The target is the bacterial transcription termination/antitermination protein NusG.

Target sequence: MAWYVIHTFTGHENKVKASIERRAVAQGIASKVHRVLVLTEEEMTGTRSGKKQIRRHKVYPGYIFLEMDLDDETRFLIRNTPGVTGFVGPDKQPVPLKADEVRTILEQVEGPEHPVKLLWNTGDVVRVTNGPFADFQGTIEEVNAAKEQVRVLISLFGRDTPVTLGFGDIEKIT

Starting minibinder sequence: MSPFERFRRRMAALYDNYERMARRNPAKRSGLDPIFFILVRMDLRAFDPSFTDEDVRAFIRQFQ

The predicted pose of the binder on its target:
Amino acid sequence: MAWYVIHTFTGHENKVKASIERRAVAQGIASKVHRVLVLTEEEMTGTRSGKKQIRRHKVYPGYIFLEMDLDDETRFLIRNTPGVTGFVGPDKQPVPLKADEVRTILEQVEGPEHPVKLLWNTGDVVRVTNGPFADFQGTIEEVNAAKEQVRVLISLFGRDTPVTLGFGDIEKIT
Amino acid sequence: MSPFERFRRRMAALYDNYERMARRNPAKRSGLDPIFFILVRMDLRAFDPSFTDEDVRAFIRQFQ
């Protein structure tokens, strides 16, 4: 069992992933195809109305990362899947990723199945840029992504005081 | 179009995509994306196994 990289037609990555998974089950070799990854990042972006949205972007268009047992069956499955153009590197003798390369890739995907790259995390040290607490510093205690708000512990009069702030009212200093 | 030129164009497009995403996210680590480097290295060495990491970095500089 090792990790491999395949190339697909750009834009077909999710279709190819689903097809690989479906065909592996149909051919009775799903136990040999352990993981099929399309690397994405989620970003908050603005809209024409100024409303922030979460969008998904493929970081490596045309590339799929595979953890599988390489044999004649799995090789033929991959090569015969519509949209696959070949293995990255030597196509006839697919070369697995090295351990340090696998670690680099997995560090990007660890967490939820579709990790959101949040701008704000619990424990981040921030400075307030707007409102009555402008220029104060504090530590994020809680993030509410749905409301686009954070609860920040700000030191006031020698006490830590929780204050709810919008994402636009803070900036990260760490 | 030759296989090498097709590969070069694919890498150029991938590099531009990464750079665009990095500019929109200032928390992104500066410098060369390590996964992009791995992808280029694998394909370059399929064309010529003698390519070194320095050769891979030189190839990538053409996109900057």

All structures and binding effects described here are computed; none are measured.

The first variant changes the binder's asparagine 17 to tyrosine, asparagine 25 to valine and leucine 39 to serine. Its predicted effect on binding is strongly unfavorable. In the starting design, Leu39 nestles among target Val5, Tyr60, Tyr63 and Phe65, and Asn17 hydrogen bonds to the backbone of target Val59. The variant cannot be placed reliably on NusG. A small, polar serine probably suits that hydrophobic patch poorly, though the other mutations may contribute. The starting sequence remains the working design.

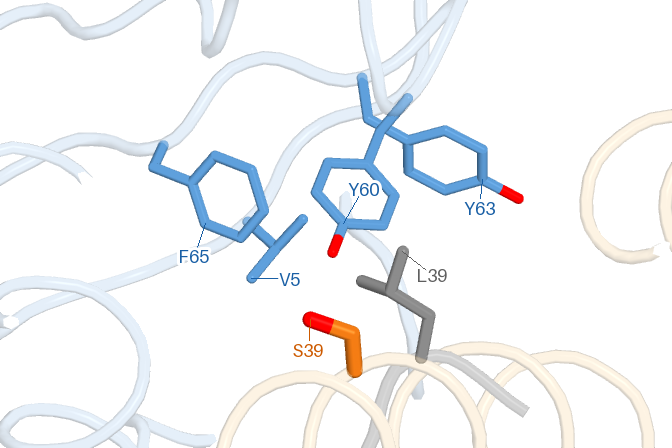
Leucine 39 (gray) to serine (orange), overlaid on the earlier pose, with target Val5, Tyr60, Tyr63 and Phe65 (blue). Only one of the repeated predictions is pictured each time, with dashes for its possible hydrogen bonds; only those that persist from model to model count as bonds in the text.

Here lysine 28 to methionine, leucine 39 to phenylalanine and alanine 46 to leucine are examined. Predicted binding is essentially unaffected. Phe39 touches the same target residues as leucine did, and Leu46 stays against target Gly89 and Pro90. Met28 still touches target Glu41 but cannot form lysine's salt bridge. The larger hydrophobic residues appear tolerated, although gains and losses could be cancelling. None of the mutations is kept.

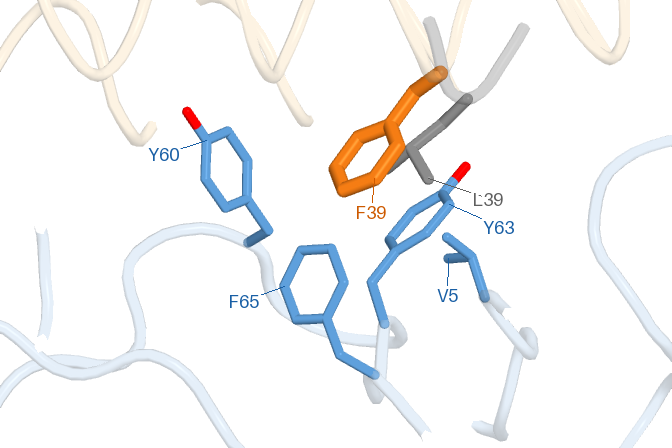
Leucine 39 to phenylalanine, with target Val5, Tyr60, Tyr63 and Phe65.

By the model's reckoning, the asparagine 25 to aspartate variant is a stronger binder than the working design. Neither side chain at this loop position makes lasting contact with NusG, so the benefit seems indirect. Nearby, binder Lys28 gains a hydrogen bond to the backbone of target Glu42, and binder Leu32 meets target Val59 and forms a backbone hydrogen bond with target Tyr60, which binder Asp33 releases. Asp25 joins the working design.

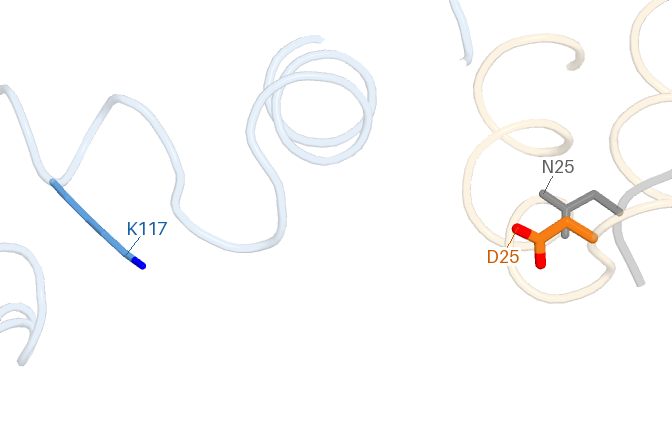
Asparagine 25 to aspartate, with target Lys117.

Lysine 28 to asparagine, phenylalanine 36 to tyrosine and leucine 39 to arginine together have a strongly unfavorable predicted effect. Before mutation, Lys28 pairs with target Glu41 and Phe36 rests on target Tyr60; afterward, no dependable binding arrangement emerges. The cost of burying arginine's charge in the hydrophobic patch is a plausible cause, but it is not tested alone.

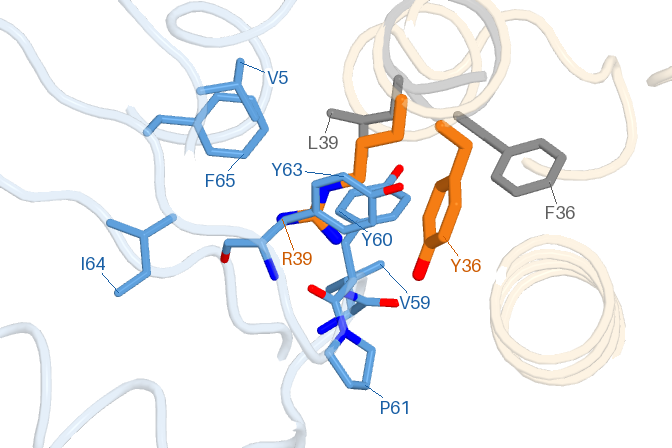
Leucine 39 to arginine and phenylalanine 36 to tyrosine, overlaid on the earlier pose near target Tyr60, Tyr63 and Phe65.

Next come arginine 10 to glutamine, lysine 28 to glutamate and leucine 32 to isoleucine. Modelled binding is diminished by them. Each position lets go of the target: 10 loses its hydrogen bond to Tyr63, 28 its links to Glu41 and Glu42, and 32 its hold on Val59 and Tyr60. The target's glutamates may also repel the new Glu28. The working design is unchanged.

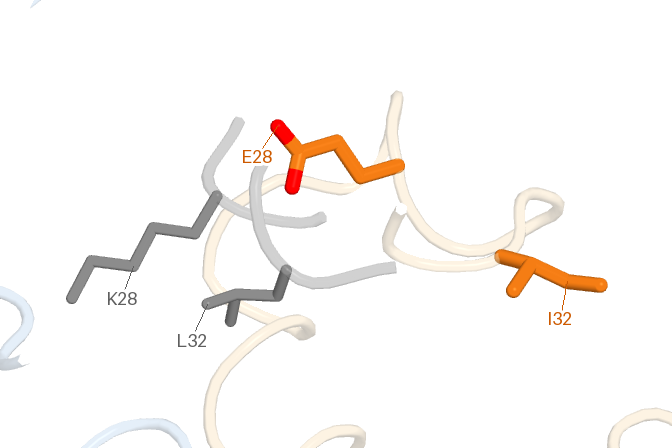
Leucine 32 to isoleucine and lysine 28 to glutamate, with the old binder overlaid on the new pose.

The arginine 6 to leucine variant is computed to be a much weaker binder than the working design. Neither residue at this first-helix position steadily touches NusG. Elsewhere, binder Arg10 loses its hydrogen bond to target Tyr63 and binder Met21 leaves target His57, while other hydrogen bonds form. These mixed changes do not readily explain so large a drop, and Arg6 stays.

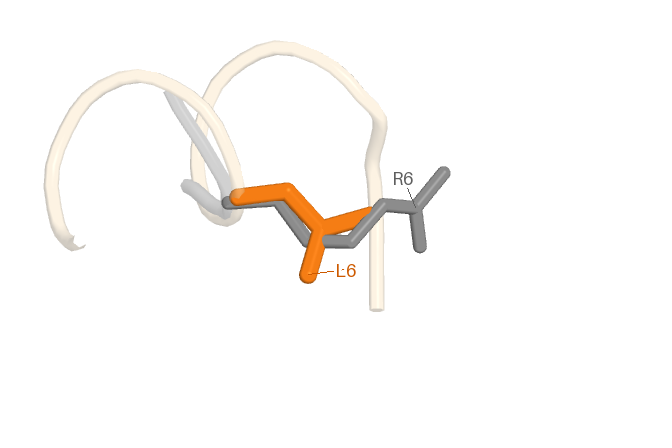
Arginine 6 to leucine, with the old binder overlaid on the new pose.

For leucine 14 to phenylalanine, tyrosine 18 to phenylalanine and arginine 41 to lysine, the prediction is strongly unfavorable. In the second helix, Phe14 loses leucine's contact with target Tyr60, while Phe18 adds one with target Val59. Lys41 preserves the salt bridge to target Glu101 but sits near the like charge of target Lys98. Poorer packing or repulsion could be responsible, conservative as these mutations look.

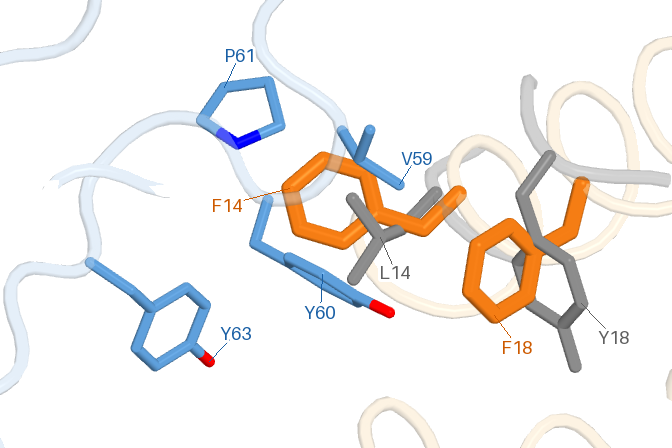
Leucine 14 and tyrosine 18 to phenylalanine, with the old binder overlaid on the new pose beside target Val59, Tyr60, Pro61 and Tyr63.

Here lysine 28 to tyrosine is examined alone. Predicted binding is greatly diminished. Tyr28 lies against target Glu41 and Lys117, replacing the salt bridge to that glutamate with a hydrogen bond. The binder shifts, and its Asn17 loses hydrogen bonds to the target backbone at Lys58 and Val59. In this sequence, the ring's contacts apparently fail to repay those losses, and lysine is retained.

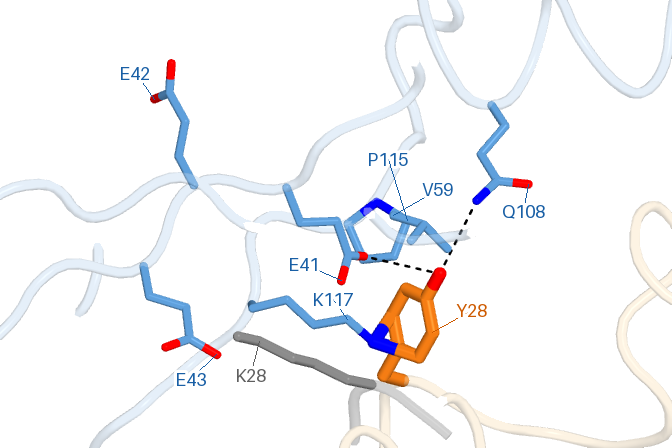
Lysine 28 to tyrosine, with target residues including Glu41, Glu42 and Lys117.

By the model's reckoning, the leucine 39 to tyrosine variant binds much more weakly than the working design. Tyr39 still meets target Val5, Tyr60 and Tyr63, but trades target Phe65 for the target's own Leu39. Since phenylalanine seemed tolerated here, the likelier problem is accommodating the added polar hydroxyl in a hydrophobic site.

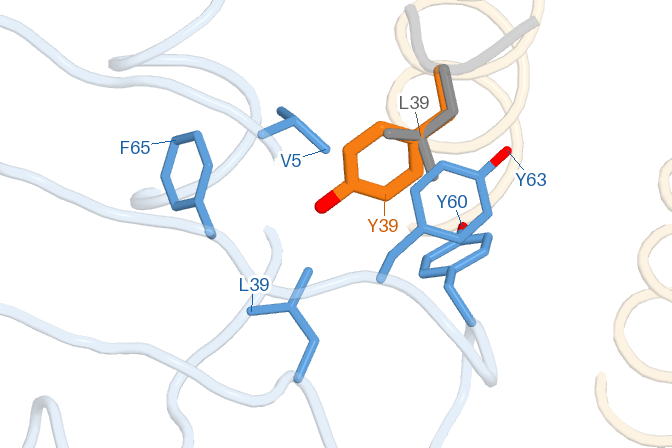
Leucine 39 to tyrosine, with target Val5, Leu39, Tyr60, Tyr63 and Phe65.

Methionine 21 to tyrosine has a strongly unfavorable computed effect. From the second helix, Met21 spans target His57 and Val59, whereas Tyr21 reaches only His57. Binder Arg10, Asn17 and Lys28 also lose hydrogen bonds to the target. A rigid ring may fit badly where flexible methionine could adapt, and the mutation is dropped.

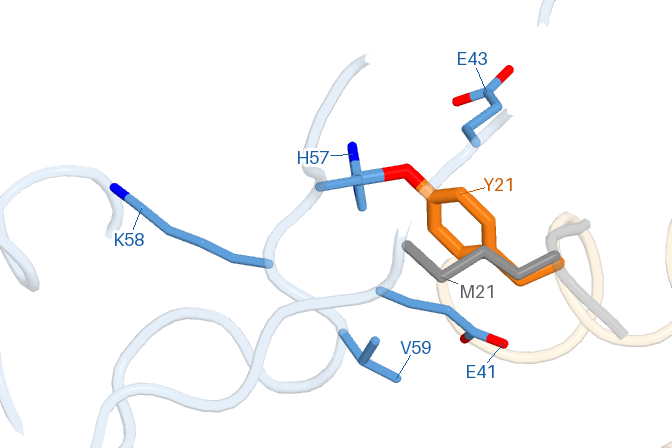
Methionine 21 to tyrosine, with target residues including His57, Lys58 and Val59.

The next variant combines asparagine 17 to glutamine, lysine 28 to leucine and aspartate 43 to glutamine. Modelled binding is diminished. Gln17 loses the hydrogen bond to the backbone of target Val59, and Leu28 gives up the salt bridge to target Glu41. Gln43 keeps the hydrogen bond to target Tyr63 but not the one to target His7. The lost polar interactions probably outweigh its new contact with target Val88.

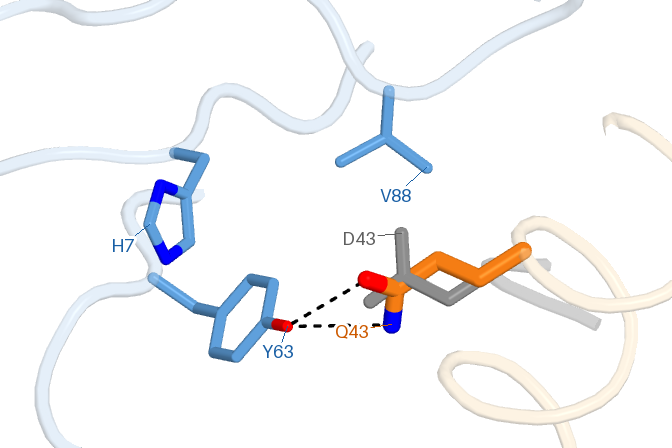
Aspartate 43 to glutamine, with target His7, Tyr63 and Val88.

With lysine 28 to tyrosine, serine 50 to threonine and isoleucine 60 to leucine, the model finds a stronger binder than the working design. The binder repositions, and Tyr28 rests on target Tyr60 and hydrogen bonds to the backbone of target Val59, leaving lysine's acidic partner behind. Binder Leu14 moves from target Tyr60 to target His7, and binder Met21 now reaches that tyrosine.

Binder positions 50 and 60 have no stable contact with NusG before or after. Yet Tyr28 alone was predicted to be very harmful, so one or both presumably help indirectly, perhaps by adjusting the binder's fold. All three mutations are carried forward.

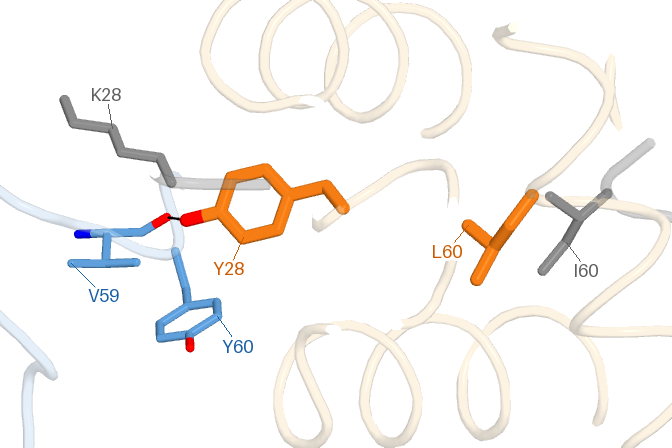
Lysine 28 to tyrosine and isoleucine 60 to leucine, with the old binder overlaid on the new pose beside target Val59 and Tyr60.

For methionine 11 to asparagine, tyrosine 18 to leucine and methionine 21 to isoleucine, the predicted effect is favorable. Leu18 sits against target Tyr63, which Tyr18 only grazed. Ile21 keeps methionine's contacts with target Tyr60 and Pro61 and adds Tyr63. Position 11 remains out of steady contact, so closer hydrophobic packing by the second helix is a reasonable explanation, though no mutation is isolated. All three enter the working design.

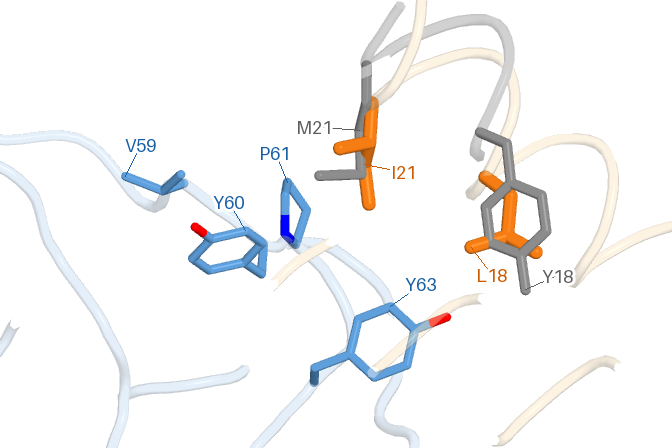
Methionine 21 to isoleucine and tyrosine 18 to leucine, with target Val59, Tyr60, Pro61 and Tyr63.

Here isoleucine 21 to methionine, phenylalanine 36 to aspartate and leucine 39 to tyrosine are examined. Predicted binding falls sharply. Met21 misses target Tyr63, Tyr39 loses target Val5 and Phe65, and Asp36 exchanges contact with target Tyr60 for a salt bridge to target Lys58. The new charge pair seems a poor substitute for so much hydrophobic contact.

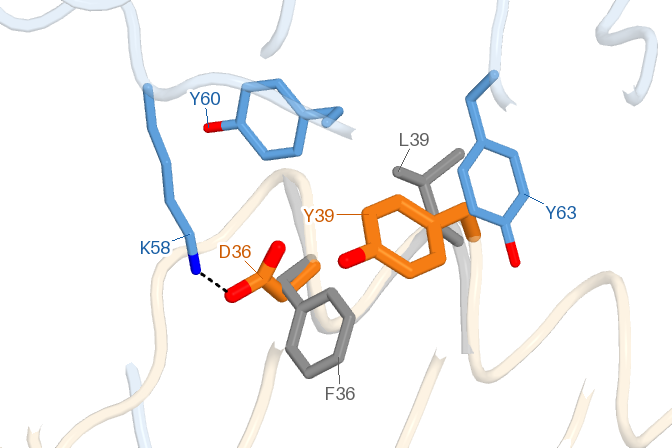
Leucine 39 to tyrosine and phenylalanine 36 to aspartate, with the old binder overlaid on the new pose beside target Lys58, Tyr60 and Tyr63.

By the model's reckoning, the methionine 42 to tyrosine variant binds about as well as the working design. Both side chains reach from the fourth helix to target Val88 and Leu97. Tyrosine gives up target Val5 but touches and hydrogen bonds to target Glu101, apparently an even trade. Met42 stays.

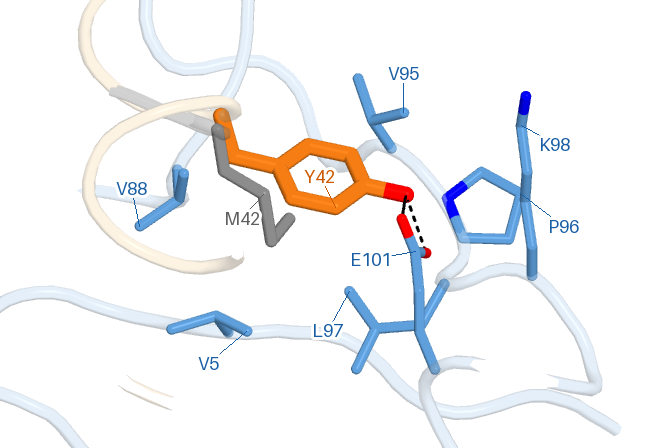
Methionine 42 to tyrosine, with target residues including Val5, Val88, Leu97 and Glu101.

Leucine 39 to alanine is predicted to be unfavorable. Alanine's methyl group reaches only target Tyr63, giving up Val5, Tyr60 and Phe65. This single mutation suggests that being nonpolar is not enough: the side chain must also fill the site. Leucine is retained.

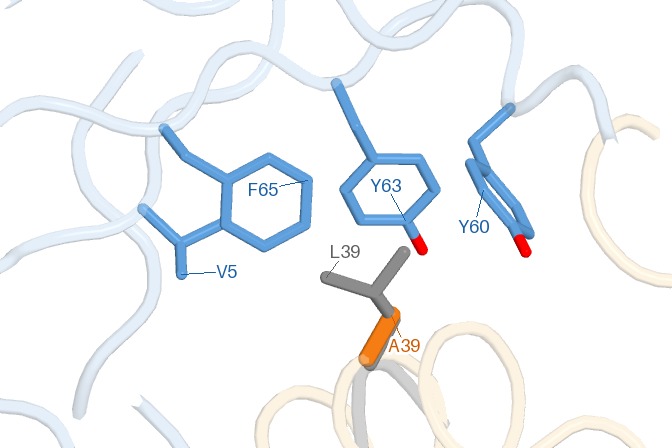
Leucine 39 to alanine, with target Val5, Tyr60, Tyr63 and Phe65.

Now leucine 14 to glutamate, isoleucine 38 to aspartate and aspartate 43 to serine are examined. Computed binding is greatly diminished, and the model settles on no reliable complex. In the working design, Leu14 touches target His7, Ile38 lies against target Glu101 and Thr104, and Asp43 hydrogen bonds to target His7 and Tyr63. Placing an acid beside Glu101, removing hydrophobic surface and shortening a hydrogen-bonding side chain could each contribute.

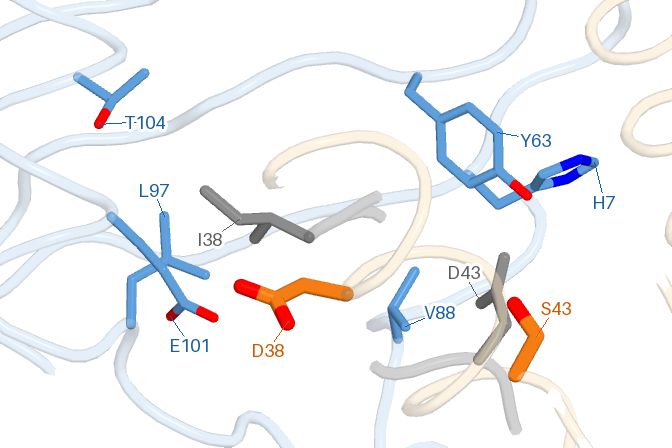
Aspartate 43 to serine and isoleucine 38 to aspartate, with target residues including His7, Tyr63, Glu101 and Thr104.

The variant with phenylalanine 36 to tryptophan, leucine 39 to phenylalanine and arginine 41 to asparagine is modelled as a much weaker binder than the working design. Its placement is too uncertain to read new contacts. Asparagine cannot reproduce Arg41's salt bridge to target Glu101, and two enlarged side chains might crowd target Tyr60. Phe39 seemed tolerated earlier, so it cannot be singled out.

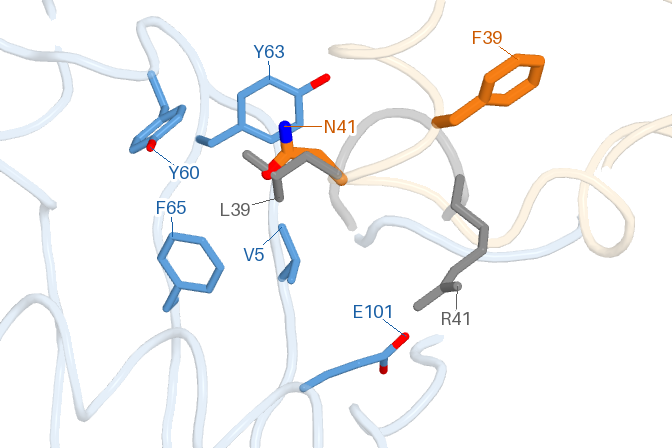
Leucine 39 to phenylalanine and arginine 41 to asparagine, overlaid on the earlier pose with target Val5, Tyr60, Tyr63, Phe65 and Glu101.

The best design overall carries Asn11, Leu18, Ile21, Asp25, Tyr28, Thr50 and Leu60. It is predicted to bind far better than the starting design, through a confidently modelled interface.

Final sequence: MSPFERFRRRNAALYDNLERIARRDPAYRSGLDPIFFILVRMDLRAFDPTFTDEDVRAFLRQFQ

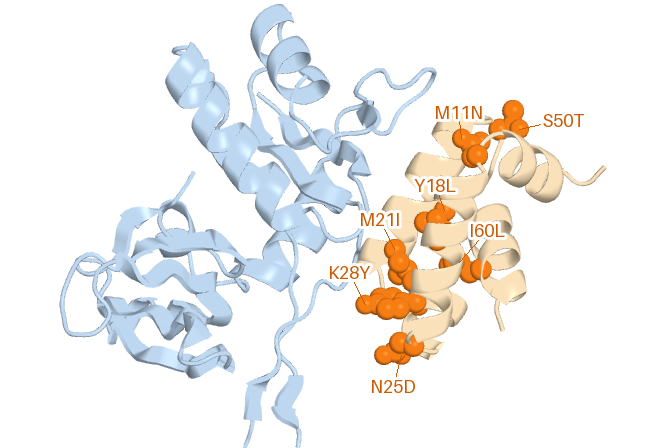
The final complex, with NusG pale blue, the binder pale orange and the mutated side chains as orange spheres.

The predictions favor a binder that covers the hydrophobic surface around NusG's Tyr60 and Tyr63. On the binder's fourth helix, position 39 needs a substantial nonpolar side chain such as leucine, which also reaches target Val5 and Phe65. Binder Ile35, Phe36, Ile38 and Met42 surround it, and position 42 also accepts tyrosine. On the second helix, the favored combination is aliphatic: Leu14, Leu18 and Ile21. Polar contacts border this core, with binder Arg41 pairing with target Glu101 and binder Asp43 hydrogen bonding to target His7 and Tyr63.

The predictions disfavor small, polar or charged residues at binder position 39, including tyrosine, and combinations that put acids in place of the hydrophobic residues at 14, 36 or 38. Tyrosine at 21 is disfavored where it was tried, and tyrosine at 28 is favored in the company of Thr50 and Leu60 but not alone. Residues outside the interface also count: the model prefers aspartate to asparagine at 25 and arginine to leucine at 6, although neither position steadily touches NusG.